# An antibody Fv against a DUF2753 protein, replacement by replacement

The target was a DUF2753 domain-containing protein from Alteromonadaceae, possibly just one domain of it. The site was a helical surface mixing aromatic, aliphatic and charged side chains. Nothing here came from experiment: every structure and every effect on binding was predicted.

Target sequence: MRSSLLCPVYRKWLQLHPEQARFERQKLKLEALQLRRDGELSRARKLYTQVWEIAQSILFALRRPDSASQIYHQDLVSFVAAAMAVSDCSKAQPEFSKDVLNDTQQQLTALMPLYASEPQLLSTIHQLKEWLRHDDVMQFSTHLH

Starting Fv: VH: QVQLQESGPGLVKPSETLSLTCTVSGFSVDNALLHWVRQAPGKGLEWLGVIFGNGQTSYNTPFTSRLTISVDTSKNQFSLKLSSVTAADTAVYYCARLSSTSPNHWGQGTLVTVSS VL: EIVLTQSPDFQSVTPKEKVTITCRASQSVYDKLHWYQQKPDQSPKLLIKHADELESGIPSRFSGSGSGTDFTLTINSLEAEDAATYYCQQDHITPYTFGQGTKLEIK

A model of the two together, with the target as the first chain:
């Protein structure tokens, strides 16, 4: 299991404040994208890894009963998209890329009990897990947004 | 080369709307987090709000009813409108690209005076 | 809203001395605390990011420390060009906030 880049206390805070976490996820994603476009792949990878950890924290935030909304669909897609962005910036670190993609698969599986009463979100999880199995990370990323 | 430049009227009457535009070159507003910050004469910096390229915003609490930040991707610009101004809104207004990982870029600032 | 309180508000300093400016947050901002320098009639300039990371191009006499609620900016041999107003700023929680500023002057 690879070490987290975010402080554990901060990750717990993100789980308790998902609206602020979504704001931070978007902010760091835009900064990472700019670094990637500038060719700063090592810096982009580190920042996308933080985006991936924030996205994970959002998904494990406590959910409430009237919560089956497109925001949770977007949260699931964002988590996988961040993992694929990390992979895209990690061609020189293939073991790191493999660990992130494998961890993402395992976390999607761990989420399924949280969505037991929400069949559309479970279907999304199954689709995302299937897409992570394929070696074509770029096509998967393009297809998901 | 990255540049941000504020433009708009330097004088606004009380109760009217202050309107400023930030013209951006060297990067696309689509892919940036863009801020407005102001500074009253002799006072400190005050964060007004932020906009993402997708139009999502967050505003400072005192301004939530009066402030609108918007983006025009076709012109590579973003804008500030502050309604119902008073003399307390007299300040130098800055547009900025603030980042924890990339270099910060600030406009040079424009003084807006609210006076009858 | 997170309030950032700087100390001192104003300081007159002899060149070559060590200067310390503090910033106290009303609640934890973790490491999301940044330091800016502003000279008269200029835009703010980022000095330190994430509490202790020196921005590229900033002289090594500047350093930052702290986490959580208590932060310090240190100038370790003041030069005349360092006369300015200094601000801490947090970007942990919106609304983002600045400290009230610390004005440094040269004796």
């Amino acid at each position: 299991m690879r070490s987290s880049l975010l402080c554990p206390v901060y990750r717990k805070w993100l789980q308790l404040h998902p609206e602020q976490a979504r704001f931070e996820r978007q902010k760091l994603k835009l900064e990472a994208l700019q670094l990637r476009r500038d060719g700063e792949l090592s810096r982009a990878r580190k920042l996308y890894t933080q985006v991936w950890e924030i996205a994970q924290s959002i998904l494990f935030a406590l959910r409430r009963p009237d919560s089956a909304s497109q925001i949770y669909h977007q949260d699931l897609v964002s988590f996988v998209a961040a993992a694929m962005a990390v992979s895209d910036c990690s061609k020189a670190q293939p073991e790191f890329s493999k660990d992130v993609l494998n961890d993402t698969q395992q976390q999607l599986t761990a989420l399924m009990p949280l969505y037991a009463s929400e069949p559309q979100l479970l279907s999304t999880i199954h689709q995302l897990k299937e897409w992570l199995r394929h070696d074509d990370v770029m096509q998967f990323s393009t297809h998901l947004h | 080369q990255v540049q941000l430049q504020e433009s708009g009227p330097g004088l606004v009457k009380p109760s009217e709307t202050l309107s400023l535009t930030c013209t951006v070159s060297g990067f696309s507003v689509d892919n940036a987090l863009l801020h407005w910050v102001r500074q009253a004469p002799g006072k400190g910096l005050e964060w007004l709000g932020v906009i993402f390229g997708n139009g999502q915003t967050s505003y400072n609490t005192p301004f939530t009813s009066r402030l609108t930040i918007s983006v025009d991707t076709s012109k590579n610009q973003f804008s500030l409108k502050l309604s119902s101004v008073t003399a307390a809104d007299t300040a130098v207004y800055y547009c900025a690209r603030l980042s924890s990982t990339s270099p910060n870029h600030w406009g040079q600032g424009t003084l807006v005076t609210v006076s009858s | 809203e997170i309030v950032l309180t700087q100390s001192p508000d104003f300081q007159s300093v002899t060149p070559k001395e060590k200067v310390t400016i503090t910033c106290r947050a009303s609640q934890s901002v973790y490491d999301k605390l940044h330091w800016y320098q502003q000279k008269p009639d200029q835009s703010p300039k980022l000095l330190i990011k994430h509490a202790d990371e020196l921005e590229s191009g900033i002289p090594s006499r500047f350093s930052g420390s702290g986490s959580g609620t208590d932060f310090t900016l240190t100038i370790n041999s003041l030069e005349a060009e360092d006369a300015a107003t200094y601000y801490c700023q947090q970007d942990h929680i919106t609304p983002y906030t600045f400290g009230q500023g610390t004005k440094l002057e040269i004796k």

H: and L: mark the antibody's heavy and light chains, and residues without a prefix belong to the target. Numbering is sequential along each chain and follows no antibody scheme. Each design was built on the best one so far, called the parent.

## 1. H:N31Q

With H:N31Q, the predicted hold on the target was neither tighter nor looser. In CDR-H1, H:Asn31 had only grazed Leu30 and Arg37. Glutamine, one methylene longer, rested against Arg37, but the extra contact brought no clear benefit and the parent stayed.

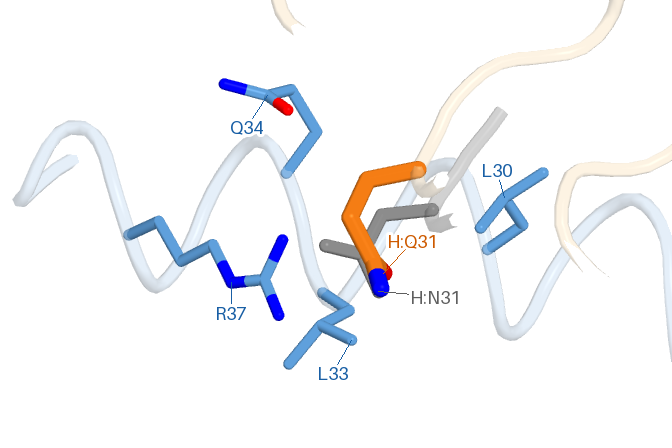
H:N31Q near Leu30, Leu33, Gln34 and Arg37, with the old side chain gray, the new one orange and target residues blue. Dashes in these pictures mark polar contacts in a single prediction; the description keeps to bonds found in a majority of the models.

## 2. H:F52H + H:L98G + H:T101S + L:Y96F

Relative to the parent, predicted binding deteriorated sharply with these four replacements. H:Phe52 in CDR-H2 had lain against Phe23, Gln26, Lys27 and Leu30, while H:Thr101 in CDR-H3 had touched Leu35 and made a backbone hydrogen bond to Arg43. L:Tyr96 had brushed Phe23 and Lys27, and H:Leu98 had no lasting contact.

The variant could not be placed reliably and was dropped. A smaller, more polar ring at H:52 was a plausible cause, although any of the four could have contributed.

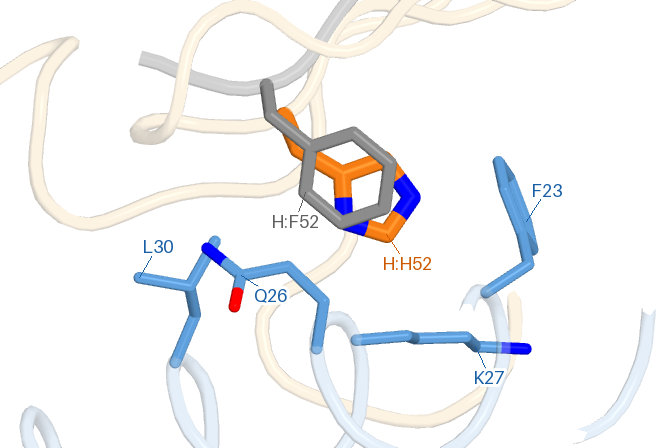
H:F52H with Phe23, Gln26, Lys27 and Leu30.

## 3. H:L33F + H:L98I

This pair strongly destabilized the modelled complex and was discarded. H:Leu33 in CDR-H1 had packed against Lys27, whereas H:Leu98 in CDR-H3 had no steady hold on the target. No trustworthy binding geometry emerged. Phenylalanine may have crowded the space beside Lys27, or the beta-branched isoleucine may have disturbed its loop.

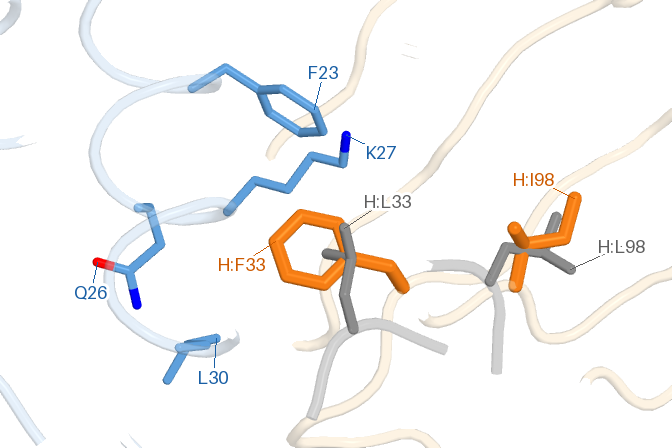
H:L33F + H:L98I with Phe23, Gln26, Lys27 and Leu30.

## 4. H:S99L + L:T94V

The change to H:S99L + L:T94V tightened the predicted hold, and this design became the parent. In CDR-H3, H:Leu99 packed against Glu31, which serine had hardly reached. In CDR-L3, L:Val94 kept threonine's contact with Phe23, and its hydrogen bond to Gln20 now involved the backbone. Valine has a methyl in place of threonine's hydroxyl, which may have suited the neighboring aromatic ring.

Nearby, H:Ser100 gained a hydrogen bond to Lys27, H:Thr101 gained a backbone hydrogen bond to Glu31, and L:Tyr96 settled against Phe23. Neither replacement could be credited alone.

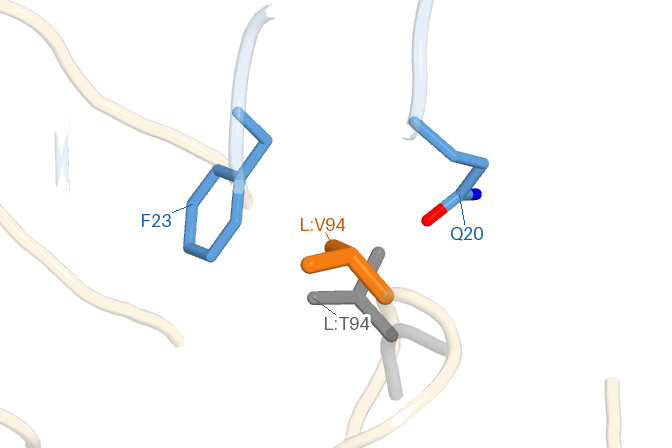
L:T94V beside Gln20 and Phe23.

## 5. H:Q56M + L:Y30E

Compared with the parent, computed binding fell steeply for this pair, so it was not kept. L:Tyr30 in CDR-L1 had covered Val9, Tyr10 and Trp13, while H:Gln56 in CDR-H2 had only skimmed Gln26. The variant had no dependable bound arrangement. Putting a carboxylate against a largely nonpolar patch seemed the likelier problem, but it was not tested separately.

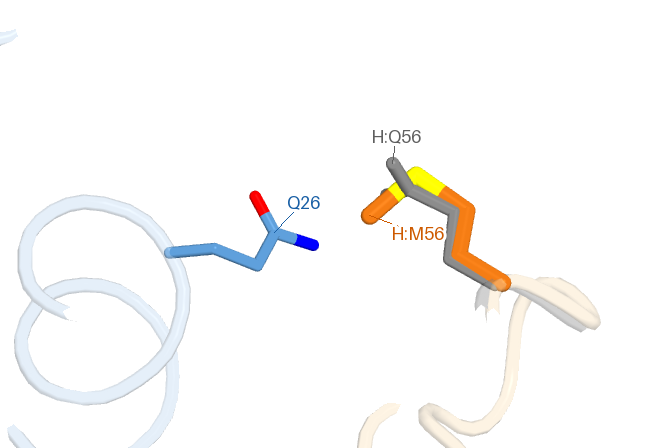
H:Q56M beside Gln26.

## 6. H:F52I

H:F52I destabilized the predicted complex, and phenylalanine was retained. Isoleucine still met Phe23 and Gln26 but no longer reached Lys27 or Leu30. The hydrogen bond from H:Ser100 to Lys27 also disappeared, as did the packing of L:Tyr96 against Phe23. This single replacement suggested that hydrophobicity was not enough here, and that the ring's breadth mattered for spanning the helix.

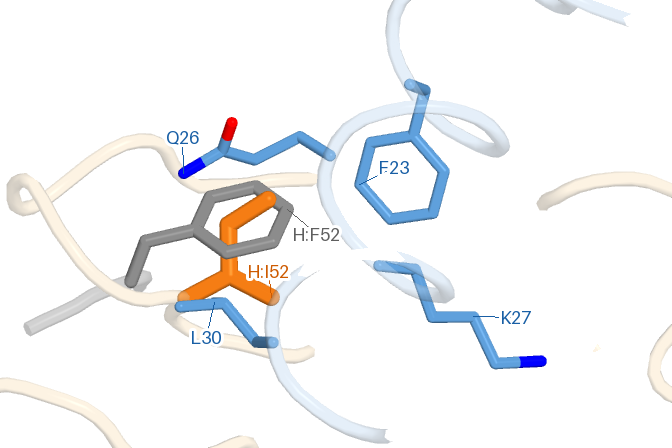
H:F52I with Phe23, Gln26, Lys27 and Leu30.

## 7. H:L33F + L:V94S

With these two changes, the expected hold was far looser, and the parent stayed. H:Leu33 had contacted Lys27, and L:Val94 had engaged Phe23 and Gln20. The new contacts could not be assigned with confidence. Serine offered less nonpolar surface for Phe23, but H:L33F had now appeared in two large losses, making it a suspect without isolating it.

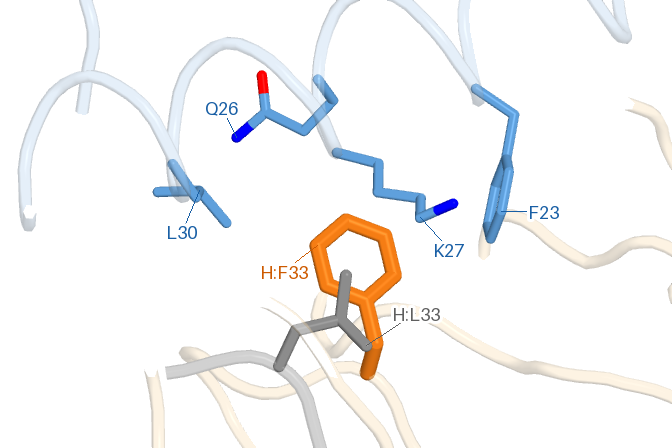
H:L33F with Phe23, Gln26, Lys27 and Leu30.

## 8. L:Y30R

Relative to the parent, predicted binding improved with L:Y30R, which was carried forward. Tyrosine had spread across Val9, Tyr10 and Trp13. Arginine concentrated on Tyr10, both packing against it and hydrogen bonding to it, while L:Lys32 lost its own Tyr10 contact. A long side chain with a flat, polar tip can suit a tyrosine partner, though the contacts did not establish which feature paid off.

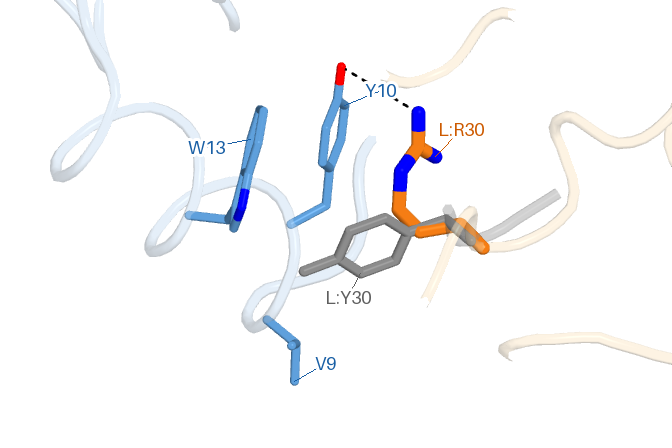
L:Y30R near Val9, Tyr10 and Trp13.

## 9. H:G26A + H:S58N + H:R97K + L:D91F

Together, these replacements destabilized the computed complex and were dropped. L:Asp91 in CDR-L3 had formed a salt bridge with Lys27, which phenylalanine merely grazed. H:Asn58 kept serine's contact with Phe23, H:Lys97 lost arginine's faint contact with Gln34, and H:26 had no steady contact either way.

Elsewhere, H:Gln56 gained a hydrogen bond to Gln26, but H:Thr101 lost its backbone bond to Glu31 and L:Lys32 its salt bridge to Glu24. Depriving Lys27 of its countercharge was a reasonable, unproven explanation.

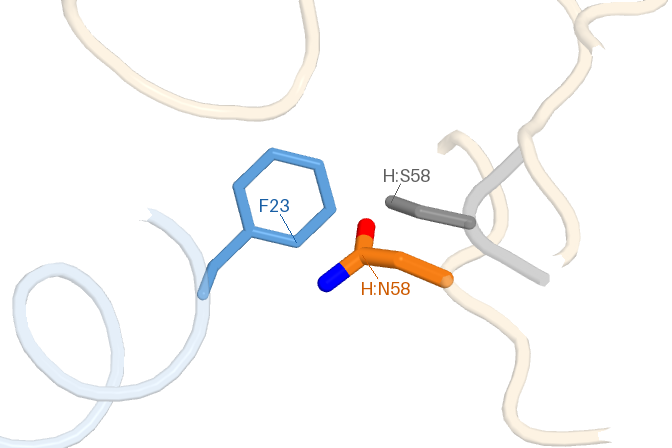
H:S58N beside Phe23.

## 10. H:S28K

H:S28K made the predicted hold neither tighter nor looser, and it was not adopted. Neither serine nor lysine at this CDR-H1 position touched the target consistently, so the added charge presumably had little to act on.

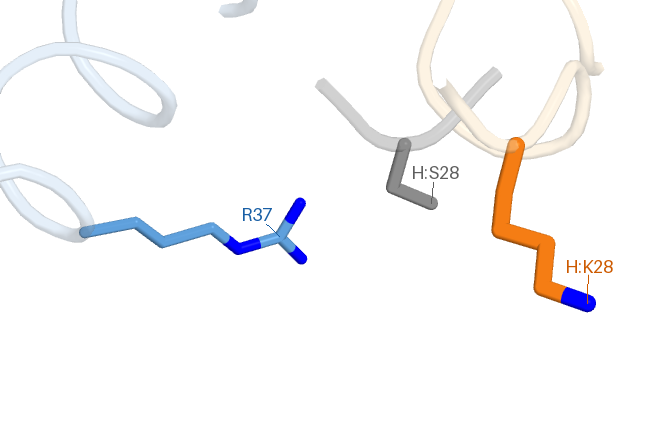
H:S28K shown with Arg37.

## 11. H:A32Q + H:S58Y + H:L99S + H:S100M

Against the parent, modelled binding improved, and all four replacements were carried forward. H:Tyr58 in CDR-H2 met Phe23 as serine had, but now offered an aromatic ring. H:Gln32 in CDR-H1 brushed Gln34 as well as Leu30, and L:Ile93 gained packing against Gln20.

There were losses too. H:99 returned to serine and gave up its packing on Glu31, while H:Met100 lacked the hydrogen bonds that serine had made there. The backbone bond from H:Thr101 to Glu31 and the salt bridge from L:Lys32 to Glu24 also went. Better burial of Phe23 may have outweighed all this, but the contacts alone did not explain the gain.

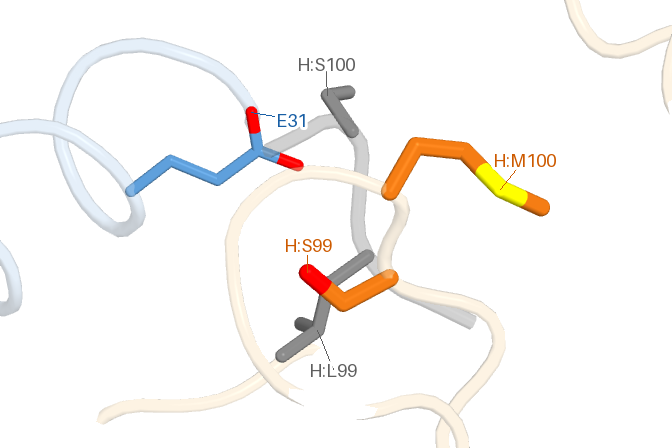
H:S100M + H:L99S beside Glu31.

## 12. L:H92F

L:H92F left the predicted stability of the complex about unchanged, so histidine stayed. Either ring at this CDR-L3 position lay against Tyr10 and Trp13. L:Arg30 lost its hydrogen bond to Tyr10, suggesting that the bond was dispensable or its loss was compensated.

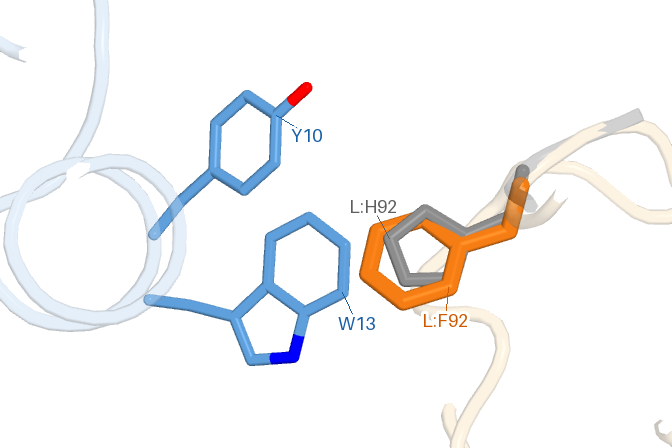
L:H92F with Tyr10 and Trp13.

## 13. L:R30W

With L:R30W, the computed hold was about as tight as before, and arginine was kept. Tryptophan gave up the hydrogen bond to Tyr10 but packed against both Val9 and Tyr10, and L:Lys32 regained its salt bridge with Glu24. A positive charge at L:30 therefore did not appear essential.

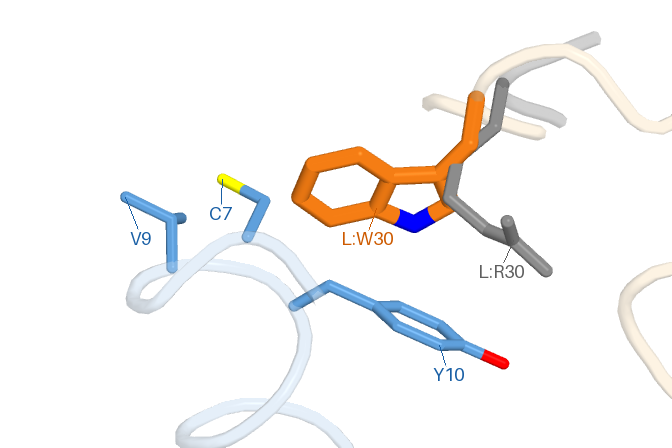
L:R30W near Cys7, Val9 and Tyr10.

## 14. H:Y58G + L:Y96V

Relative to the parent, predicted binding deteriorated severely, and the pair was discarded. Both tyrosines had pressed against Phe23, and L:Tyr96 in CDR-L3 had also hydrogen bonded to Lys27. No reliable placement was found for the variant. Removing both rings probably opened the enclosure around Phe23, though their separate shares were unknown.

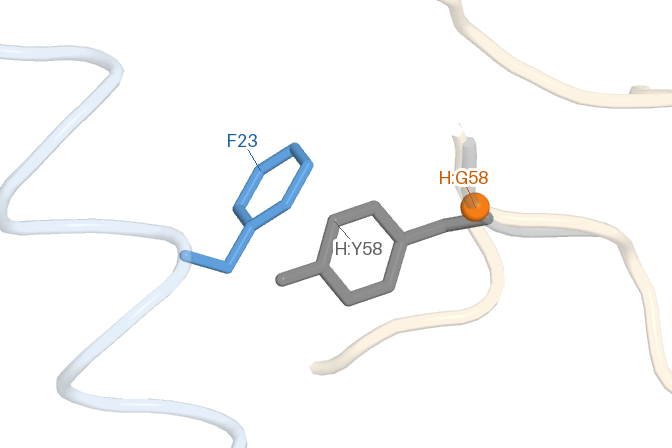
H:Y58G beside Phe23.

## 15. H:S99R + L:R30G

These replacements greatly destabilized the modelled complex, and the parent stood. H:Ser99 had lightly touched Glu31, and L:Arg30 had engaged Tyr10. The variant's bound geometry was too uncertain to interpret. Glycine left no side chain for Tyr10, and arginine at H:99 may have been hard to accommodate despite the nearby acid. Either could have been responsible.

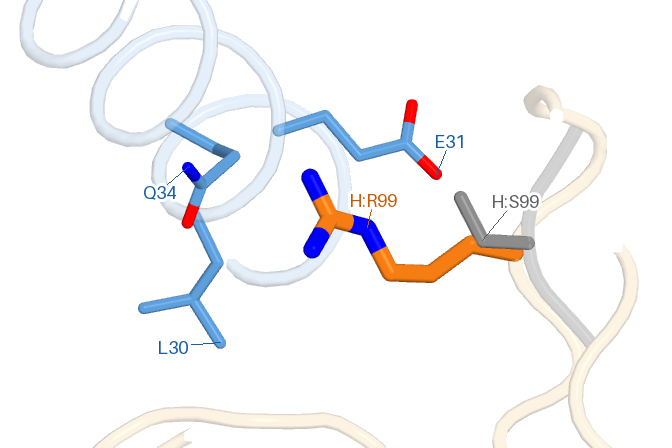
H:S99R near Leu30, Glu31 and Gln34.

## The best design and what the target favored

Design 11 was the best overall, with a confidently modelled interface and far better predicted binding than the start. It differed from the starting Fv by H:A32Q + H:S58Y + H:S100M + L:Y30R + L:T94V.

Final Fv: VH: QVQLQESGPGLVKPSETLSLTCTVSGFSVDNQLLHWVRQAPGKGLEWLGVIFGNGQTYYNTPFTSRLTISVDTSKNQFSLKLSSVTAADTAVYYCARLSMTSPNHWGQGTLVTVSS VL: EIVLTQSPDFQSVTPKEKVTITCRASQSVRDKLHWYQQKPDQSPKLLIKHADELESGIPSRFSGSGSGTDFTLTINSLEAEDAATYYCQQDHIVPYTFGQGTKLEIK

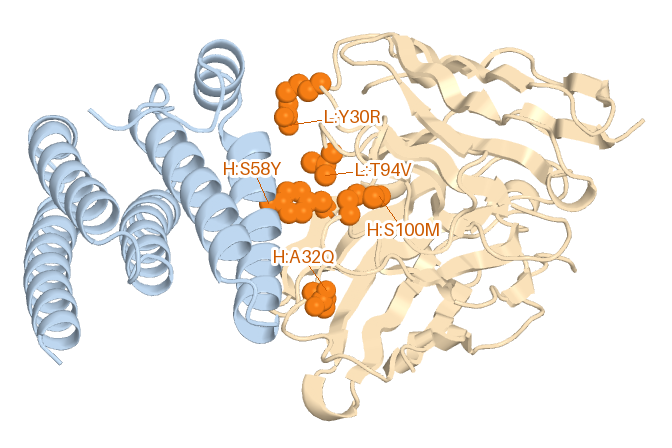
The whole final complex, with the target pale blue, the binder pale orange and side chains that differ from the start as orange spheres.

The predictions favored an aromatic and aliphatic enclosure for Phe23, built from H:Val50, H:Phe52, H:Tyr58, L:Val94 and L:Tyr96. The evidence was most direct at H:52, where phenylalanine outperformed isoleucine. Lys27 was met by an acid at L:91, a hydrogen-bonding tyrosine at L:96 and a leucine at H:33, while H:Thr101 engaged Glu31 and Leu35. Around Tyr10 and Trp13, the models favored arginine or tryptophan at L:30 and accepted histidine or phenylalanine at L:92, with L:Ile93 reaching Trp13 and Gln20.

The predictions argued against giving up the phenyl ring at H:52. Less certainly, since these replacements came in combinations, they disfavored phenylalanine at H:33, loss of the acid at L:91, glutamate or glycine at L:30, and stripping the rings from H:58 and L:96.